The target is a lipoyl-binding domain-containing protein from unclassified Candidatus Omnitrophota.

Target sequence: MTKILVPELGEGIVKATVAFWHVKAGDQVREDDDIVELVTDKATFNVPANCPGVIKDILVKEGQEARIGEILAIIDAK

Starting minibinder sequence: GPISADELPVPVRVPRGLPRVTVPVPRADVRRYRREGRLDDLEAETRRYILSIFRNAPRPLAVRIIDAGPGRLRFPVAAQ

The predicted pose of the binder on its target:
């Protein structure tokens, strides 16, 4: 199991909002596939998968906020 | 995420494995910097922000602003 976390997003940024998910639970992904778009007041970020595998769980829904380091999704890595 | 109508999306090329970043830049700022001949300063300000995001990335980190949309920024970029 591999966790996808909210990455560091710059000085003074403590949270981001999930704008949308590119994937859903059960989808296969490859390393570097974009999986979620995060939005802050400064920029938009597309977070990639860090490994190949299957999306097991999505923990933060579209429109919800998440803090730096919070778990966004879980990948069942191959 | 949505970029407002008064902003230009500025996509930034980063190494693989890092989040792809798009920075909204107010159109008024772009026009002002261009009018003043200071687009290099706008790029440096944007680069500084991007580097603050990727503090743990391998160094040196090559950051390049890529602008391909209508109302585009055009940065002169010296070839390496």
């Amino acid at each position: 199991m591999t966790k996808i976390l909210v990455p560091e997003l710059g000085e003074g940024i403590v949270k981001a909002t999930v704008a949308f998910w590119h994937v859903k639970a059960g989808d296969q992904v490859r390393e570097d596939d974009d999986i979620v778009e995060l939005v802050t007041d400064k920029a938009t970020f597309n977070v990639p998968a860090n490994c190949p595998g299957v999306i097991k769980d999505i923990l933060v829904k579209e429109g919800q906020e998440a803090r730096i380091g919070e778990i966004l999704a879980i990948i069942d890595a191959k | 995420g949505p970029i407002s109508a008064d902003e230009l999306p500025v996509p930034v090329r980063v190494p693989r494995g890092l989040p792809r970043v798009t920075v909204p830049v107010p159109r008024a700022d772009v026009r002002r910097y261009r009018r003043e001949g200071r687009l290099d300063d706008l790029e440096a300000e944007t680069r500084r922000y991007i580097l603050s995001i990727f503090r743990n990335a391998p160094r040196p980190l090559a950051v390049r602003i890529i602008d391909a949309g209508p109302g585009r920024l055009r940065f002169p970029v010296a070839a390496q």

All structures and binding effects described here are computed predictions, not measurements.

The starting binder is our reference, and the first design changes its Y to F at position 49 and P to I at position 70. Y49 sits on a helix and rests against target K42, while P70, in a loop, has no lasting contact with the target. The change is predicted to hurt binding severely. No reliable bound structure emerges, so we cannot tell whether the missing hydroxyl, the altered loop or both are responsible.

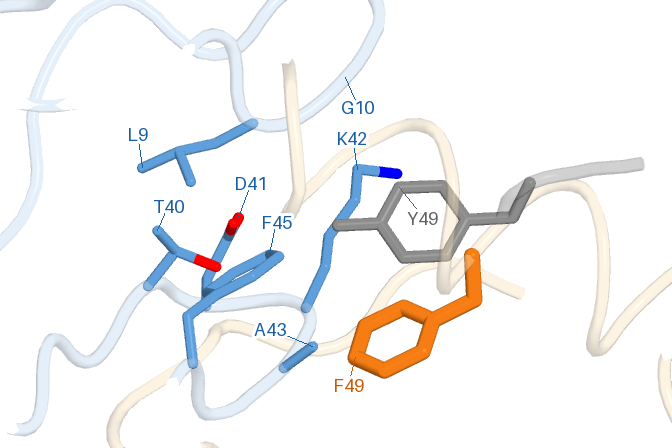
Y to F at position 49, overlaid on the reference pose near target L9, G10 and K42, with the old side chain gray, the new one orange and target residues blue. The close-ups each come from a single predicted structure, whose polar contacts are dashed; the discussion ignores those that don't recur across predictions.

The next design changes R to G at position 20 and I to K at position 53. In a binder strand, R20 forms a salt bridge with target D34 and a backbone hydrogen bond with target N46. From the helix, I53 touches target L9, G10 and F45. In summary, this is a large predicted setback. The binder can no longer be placed with confidence. Plausibly, glycine costs the salt bridge and loosens the strand, while lysine brings a charge into a nonpolar patch.

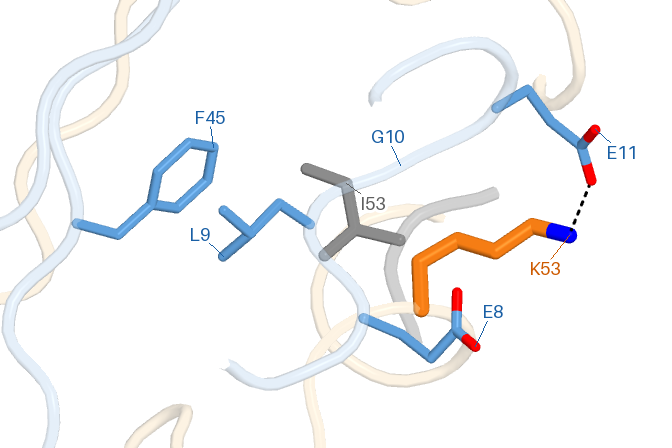
I to K at position 53, with target L9, G10 and F45.

Now take L to M at position 18 with R to F at position 20. The binder's loop residue L18 only grazes target P48, whereas R20 engages target D34 and N46. The computed effect on binding is strongly negative. There is no dependable complex to inspect, but phenylalanine cannot pair with an aspartate as arginine does, which makes position 20 a reasonable suspect.

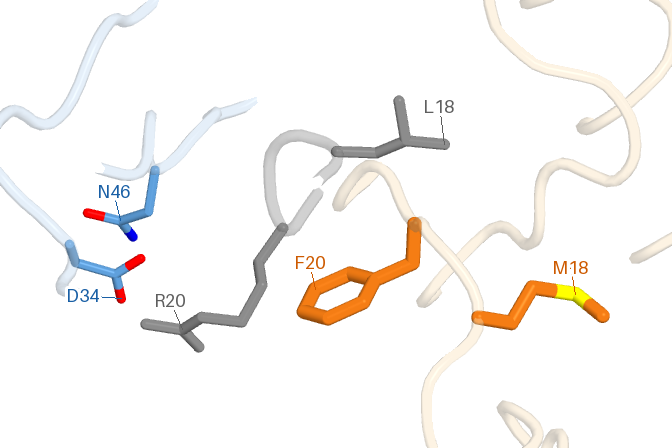
R to F at position 20 and L to M at position 18, overlaid on the reference pose near target D34 and N46.

Consider P to F at position 24 with P to D at position 76. Binder P24 lies in the same strand as R20 and touches target K42 and A43. P76, in another strand, makes no consistent contact. It would seem that the pair leaves predicted affinity much higher, and this design becomes the reference.

F24 lies against target V39, K42, A43 and T44, and its backbone forms a hydrogen bond with that of K42. Proline has no amide hydrogen to donate, so replacing it probably lets the strand pair further along the target. Elsewhere, binder Y49 and S52 reach target G10, and S52 bonds to the backbone of target E11, while binder P19 loses target F45 and I53 loses target L9. D76 finds no regular partner, though we cannot exclude a contribution from it.

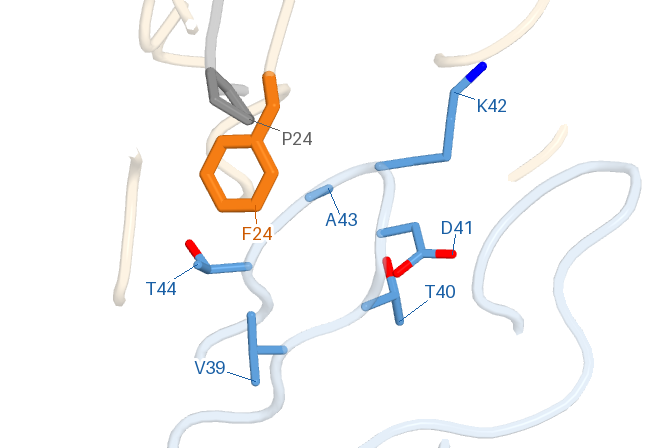
P to F at position 24, with target V39, K42, A43 and T44.

On this new reference come Y to F at position 49 and G to A at position 69. Binder Y49 now touches target L9, G10 and K42 and hydrogen bonds to the L9 backbone. G69 is a loop residue with no lasting target contact. The change is predicted to be neutral for binding, so the reference stays. F49 gives up target L9, keeps G10 and K42 and adds I13, while binder N56 gains a hydrogen bond to target E8. The gains may offset the loss, and in this setting the hydroxyl appears dispensable.

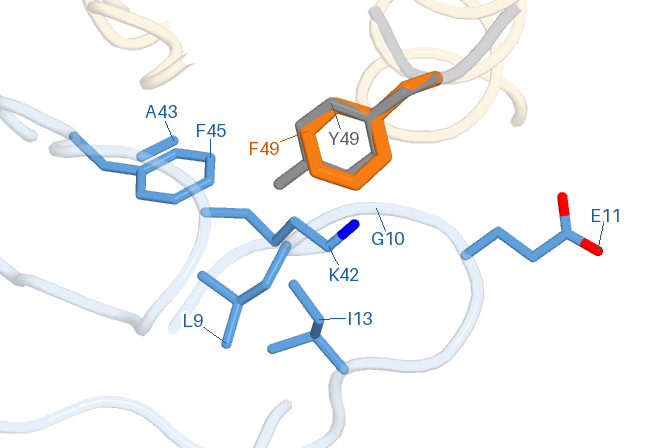
Y to F at position 49, with target L9, G10, I13 and K42.

Another design combines G to R at position 17, R to S at position 20 and V to Q at position 21. The binder's G17 backbone bonds to target D32, R20 engages target D34 and N46, and V21 leans on target F45. The predicted result is a major setback, with no trustworthy bound arrangement. Each edit offers a possible cause: the loop may need glycine's flexibility, serine cannot form the salt bridge, and glutamine is a polar partner for an aromatic ring.

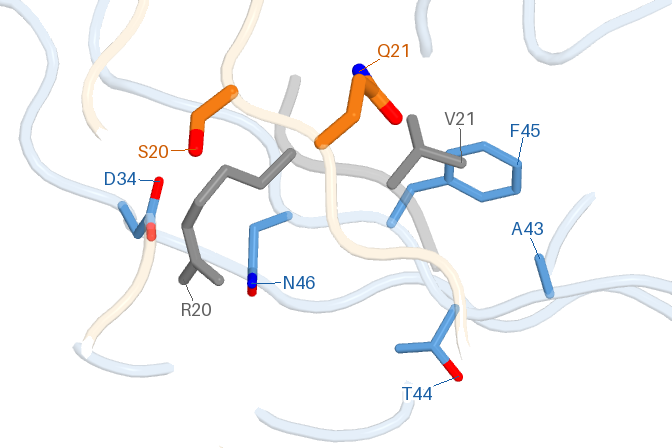
R to S at position 20 and V to Q at position 21, with target D34, F45 and N46.

Next are V to L at position 21, Y to M at position 49 and I to W at position 53. Binder V21 and I53 share target F45, I53 also meets target G10, and Y49 spans target L9, G10 and K42. The modelled effect on binding is sharply negative, and the binder's placement becomes uncertain. All the replacements are hydrophobic, so shape is a likelier problem than polarity. Tryptophan in particular may be too large for the space isoleucine fills.

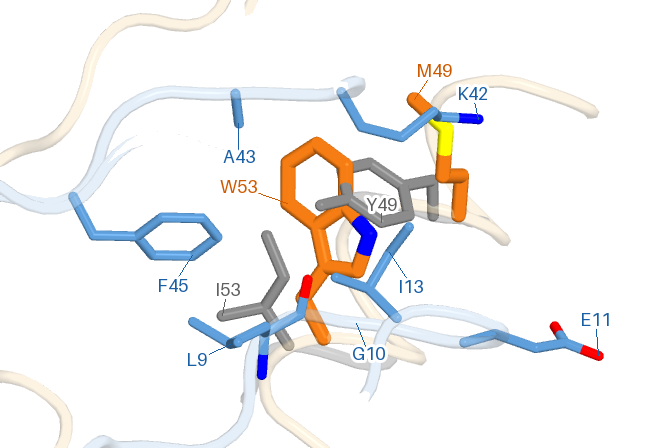
I to W at position 53 and Y to M at position 49, overlaid on the reference pose near target G10, K42 and F45.

We turn to L to H at position 18 and T to D at position 22. Binder L18 brushes target P48, and T22 pairs backbone to backbone with target T44. These edits would seem to leave expected affinity far lower. With no convincing complex, we can only reason from general chemistry. Threonine favors a strand and aspartate much less so, and a side chain can weaken a backbone contact by disfavoring the shape it requires.

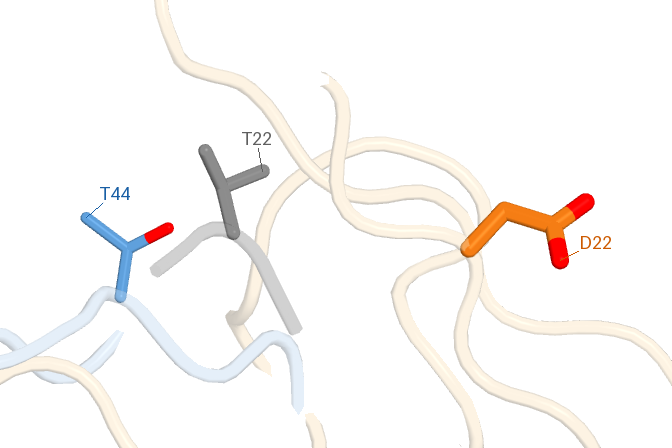
T to D at position 22, overlaid on the reference pose beside target T44.

The following design changes G to A at position 1, F to I at position 24 and I to R at position 53. The binder's G1 backbone bonds to target E37, F24 covers target V39 and K42 through T44, and I53 touches target G10 and F45. The combination is predicted to hurt binding badly, and it yields no clear binding mode. Like the earlier lysine, arginine at position 53 would put a charge against a nonpolar surface, although neither was tried alone.

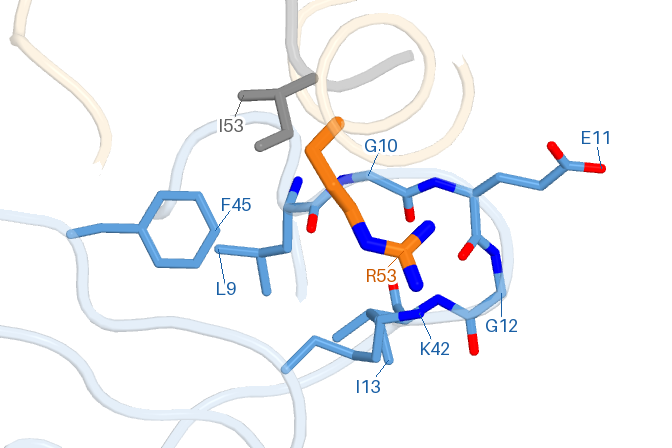
I to R at position 53, overlaid on the reference pose near target L9, G10 and F45.

Now consider F to L at position 24, I to V at position 53 and G to A at position 69. Binder F24 lies along the target around K42 and A43, I53 meets target G10 and F45, and G69 has no regular partner. In sum, the prediction is a heavy setback, and the new contacts cannot be read reliably. A69 was tolerated before, so suspicion falls on the other edits. Valine may be too short to reach target F45, or leucine may fit poorly at binder position 24.

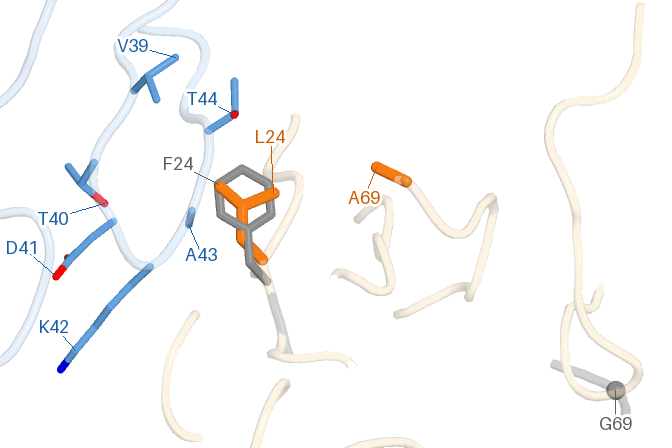
F to L at position 24 and G to A at position 69, with target V39 through T44.

The next combination is R to Y at position 13, F to A at position 24 and Y to F at position 49. Binder R13, in a strand, has no lasting target contact. F24 meets the target through both ring and backbone, and Y49 touches target L9, G10 and K42. The predicted effect on binding is positive, and all three edits pass into the reference.

A24 loses the ring's contacts but keeps the backbone hydrogen bond to target K42, which suggests that the earlier gain owed more to removing proline than to adding bulk. Binder I3 now settles on target T44, perhaps using space the ring has vacated. F49 touches target G10, I13 and K42, and binder N56 bonds to target E8, as in the earlier neutral design. Y13 makes no consistent contact, but could act through the binder's fold, so the credit cannot be assigned to one edit.

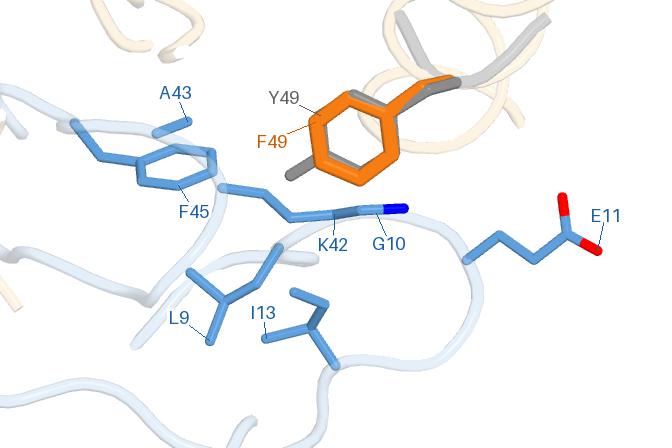
Y to F at position 49, with target G10, I13, K42 and F45.

From here, a design changes P to A at position 19, V to A at position 23 and R to V at position 55. Binder P19 rests on target P7, V23 skims target K42 and A43, and R55 just reaches target E8. It would seem that computed affinity ends up much lower, with no well-defined complex. Such light contacts hardly explain so large a loss. P19 and V23 may help hold the binder's strand in shape.

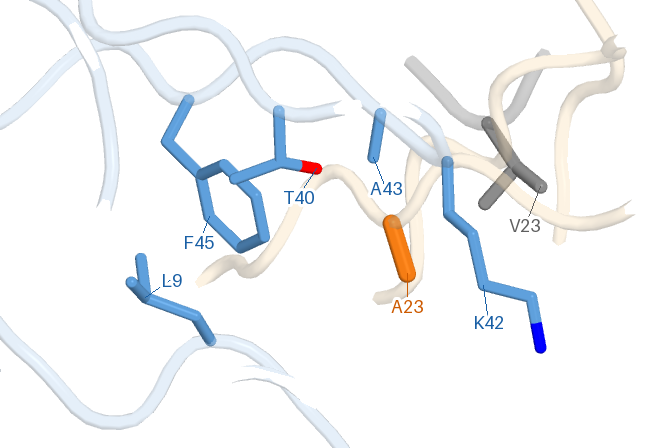
V to A at position 23, overlaid on the reference pose near target K42, A43 and F45.

Take next R to K at position 16, A to F at position 24 and N to H at position 56. In the binder's loops, R16 forms a salt bridge with target D32 and N56 hydrogen bonds to target E8, while A24 holds the backbone of target K42. The change is expected to hurt binding. K16 and H56 still touch their partners but lose those polar bonds. F24 spreads over target V39 and D41 through T44, and binder I3 leaves T44. The added surface apparently fails to repay these losses.

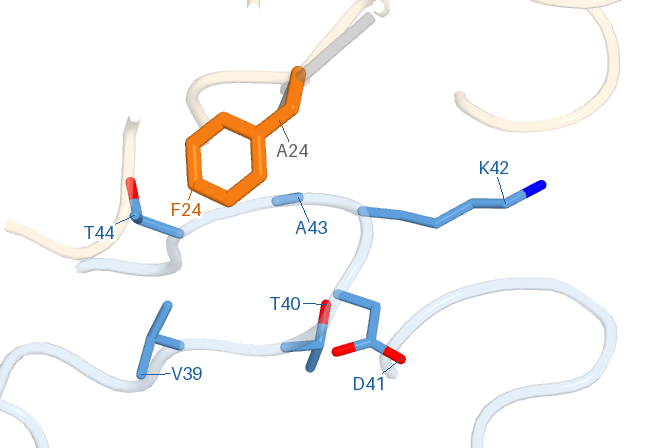
A to F at position 24, with target V39 through T44.

Another design changes V to I at position 23, S to E at position 52 and N to D at position 56. Binder V23 lightly contacts target K42 and A43, S52 sits against target G10 and E11 and bonds to the E11 backbone, and N56 bonds to target E8. The modelled outcome is a large setback, without a credible bound structure. Repulsion is a likely reason, since the new acidic side chains would face a target loop that already carries E8 and E11.

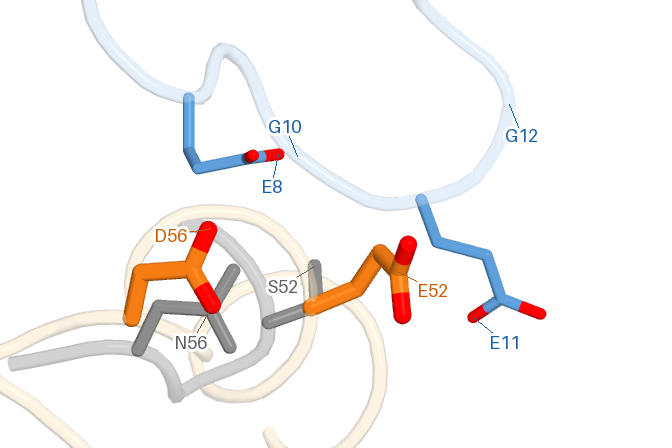
S to E at position 52 and N to D at position 56, overlaid on the reference pose near target E8, G10 and E11.

Now pair P to Y at position 19 with V to N at position 21. These binder residues make nonpolar contacts with target P7 and F45, respectively. The effect on predicted binding is strongly negative, and where the binder would sit is unclear. Asparagine is polar and a poor strand former, so it probably serves badly beside target F45. Losing proline may also loosen the loop leading into the strand.

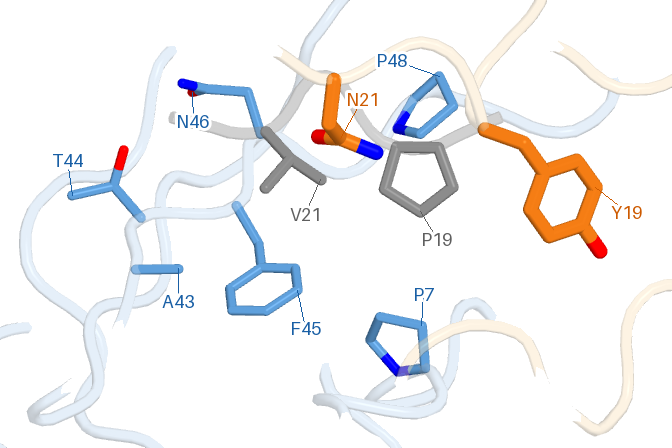
V to N at position 21 and P to Y at position 19, overlaid on the reference pose near target P7 and F45.

We move to L to F at position 18, T to S at position 22 and A to V at position 24. Binder L18 grazes target P48, while T22 and A24 pair with the backbones of target T44 and K42. The edits appear to leave modelled affinity far lower. F18 and S22 keep their predecessors' contacts, but V24 loses the hydrogen bond and only brushes target K42 through T44. Also gone are the bonds from binder G17 to target D32 and from N56 to target E8, along with R20's packing against target N46. Valine's branching close to the backbone may shift the strand and disturb the wider interface, though the other edits could contribute.

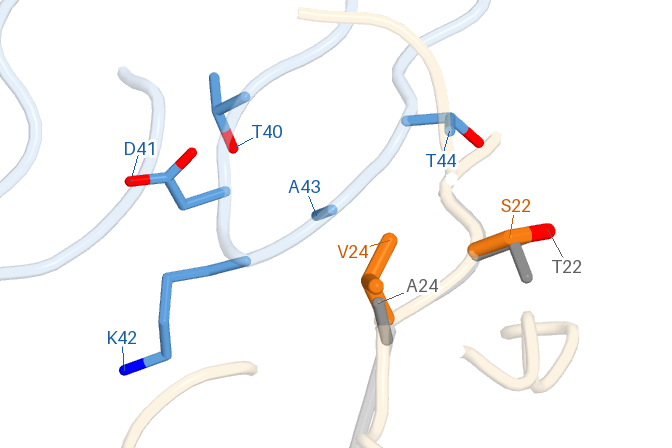
T to S at position 22 and A to V at position 24, with target K42, A43 and T44.

Next come R to Y at position 16, V to N at position 21 and F to E at position 49. Binder R16 pairs with target D32, V21 touches target F45, and F49 lies against target G10, I13 and K42. This change is computed to hurt binding greatly, and no secure placement results. Glutamate might in principle pair with target K42, but making both nonpolar positions polar probably costs more than such a pairing could return.

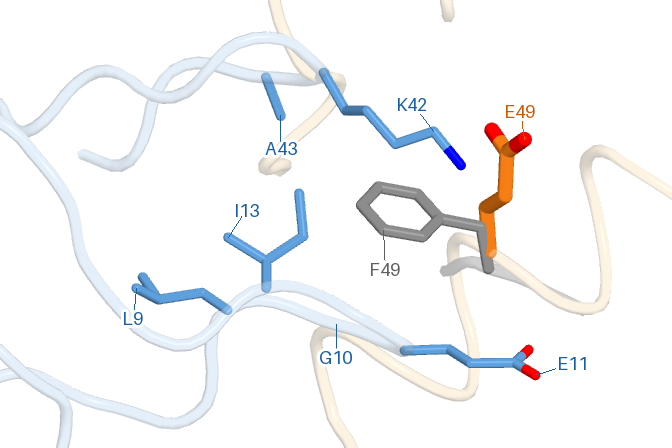
F to E at position 49, overlaid on the reference pose near target G10, I13 and K42.

Consider R to K at position 16 and A to F at position 24, this time keeping binder N56. The old residues supply the salt bridge to target D32 and the backbone bond to target K42. In summary, this is a predicted setback. K16 loses the salt bridge, F24 keeps the backbone bond and covers target K42 through T44, and binder I3 again leaves T44. The decline therefore does not require histidine at position 56.

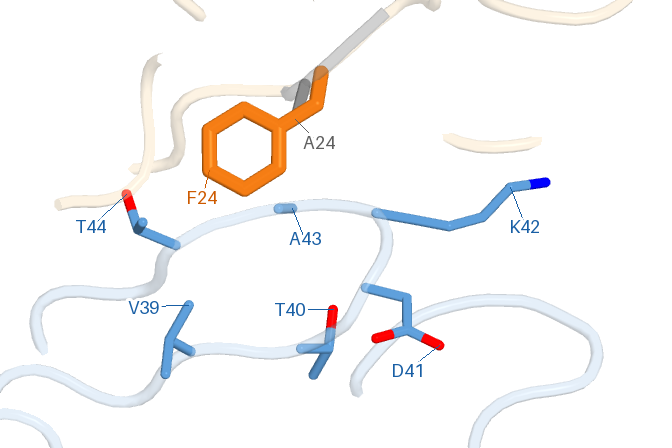
A to F at position 24, with target K42, A43 and T44.

Now combine R to K at position 16 with G to A at position 69. Binder R16 lies against target D32 and pairs with its charge, while G69 has no lasting contact. The predicted effect on binding is neutral, and the reference stands. K16 still touches target D32 without the salt bridge, so that bridge seems to matter little. By comparison, F24 is the likely cause of the preceding loss, perhaps because it competes with binder I3 for target T44.

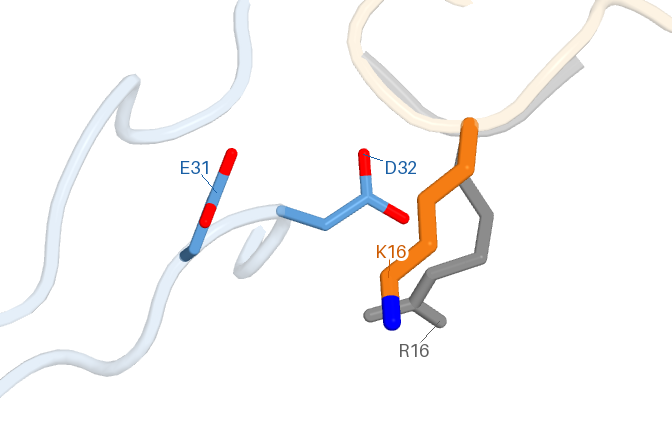
R to K at position 16, with target E31 and D32.

The best design overall is thus the current reference, which differs from the start by R to Y at position 13, P to A at position 24, Y to F at position 49 and P to D at position 76. It is predicted to bind far better than the starting binder, and its interface is modelled with confidence.

Final sequence: GPISADELPVPVYVPRGLPRVTVAVPRADVRRYRREGRLDDLEAETRRFILSIFRNAPRPLAVRIIDAGPGRLRFDVAAQ

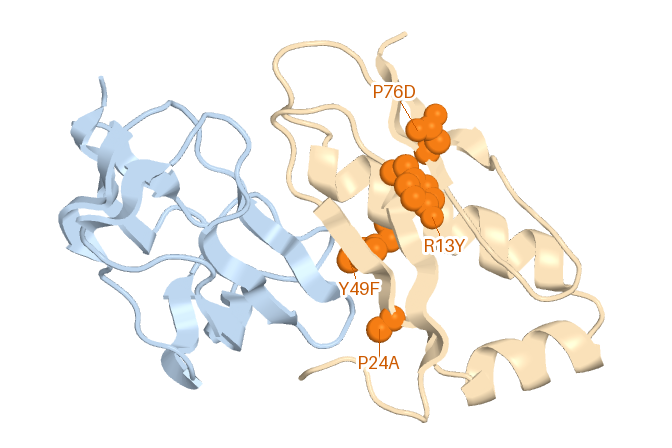
The whole final complex, with the target pale blue, the binder pale orange and the side chains that differ from the start shown as orange spheres.

For this target, the predictions favor a binder strand whose positions 20, 22 and 24 pair with the backbone of target N46, T44 and K42. Position 24 does best with alanine, which offers an amide hydrogen and little bulk. Proline cannot donate that hydrogen, phenylalanine appears second best, and valine, isoleucine and leucine occur only in designs that fare much worse. Along the strand, the favored residues are arginine at 20 for target D34, valine at 21 for target F45 and the strand-forming threonine at 22, preceded by glycine at 17 and proline at 19.

On the binder's helix, the predictions favor an aromatic ring at 49 and isoleucine at 53. Facing the target's acidic loop, they favor small, neutral hydrogen-bonding side chains at 52 and 56, with binder R48 forming a salt bridge to target E11. Position 16 accepts arginine or lysine. The things to avoid, each inferred from edits made in combination, are polar residues at 21, charge or great bulk at 53, acids at 22, 49, 52 and 56, and the loss of arginine at 20.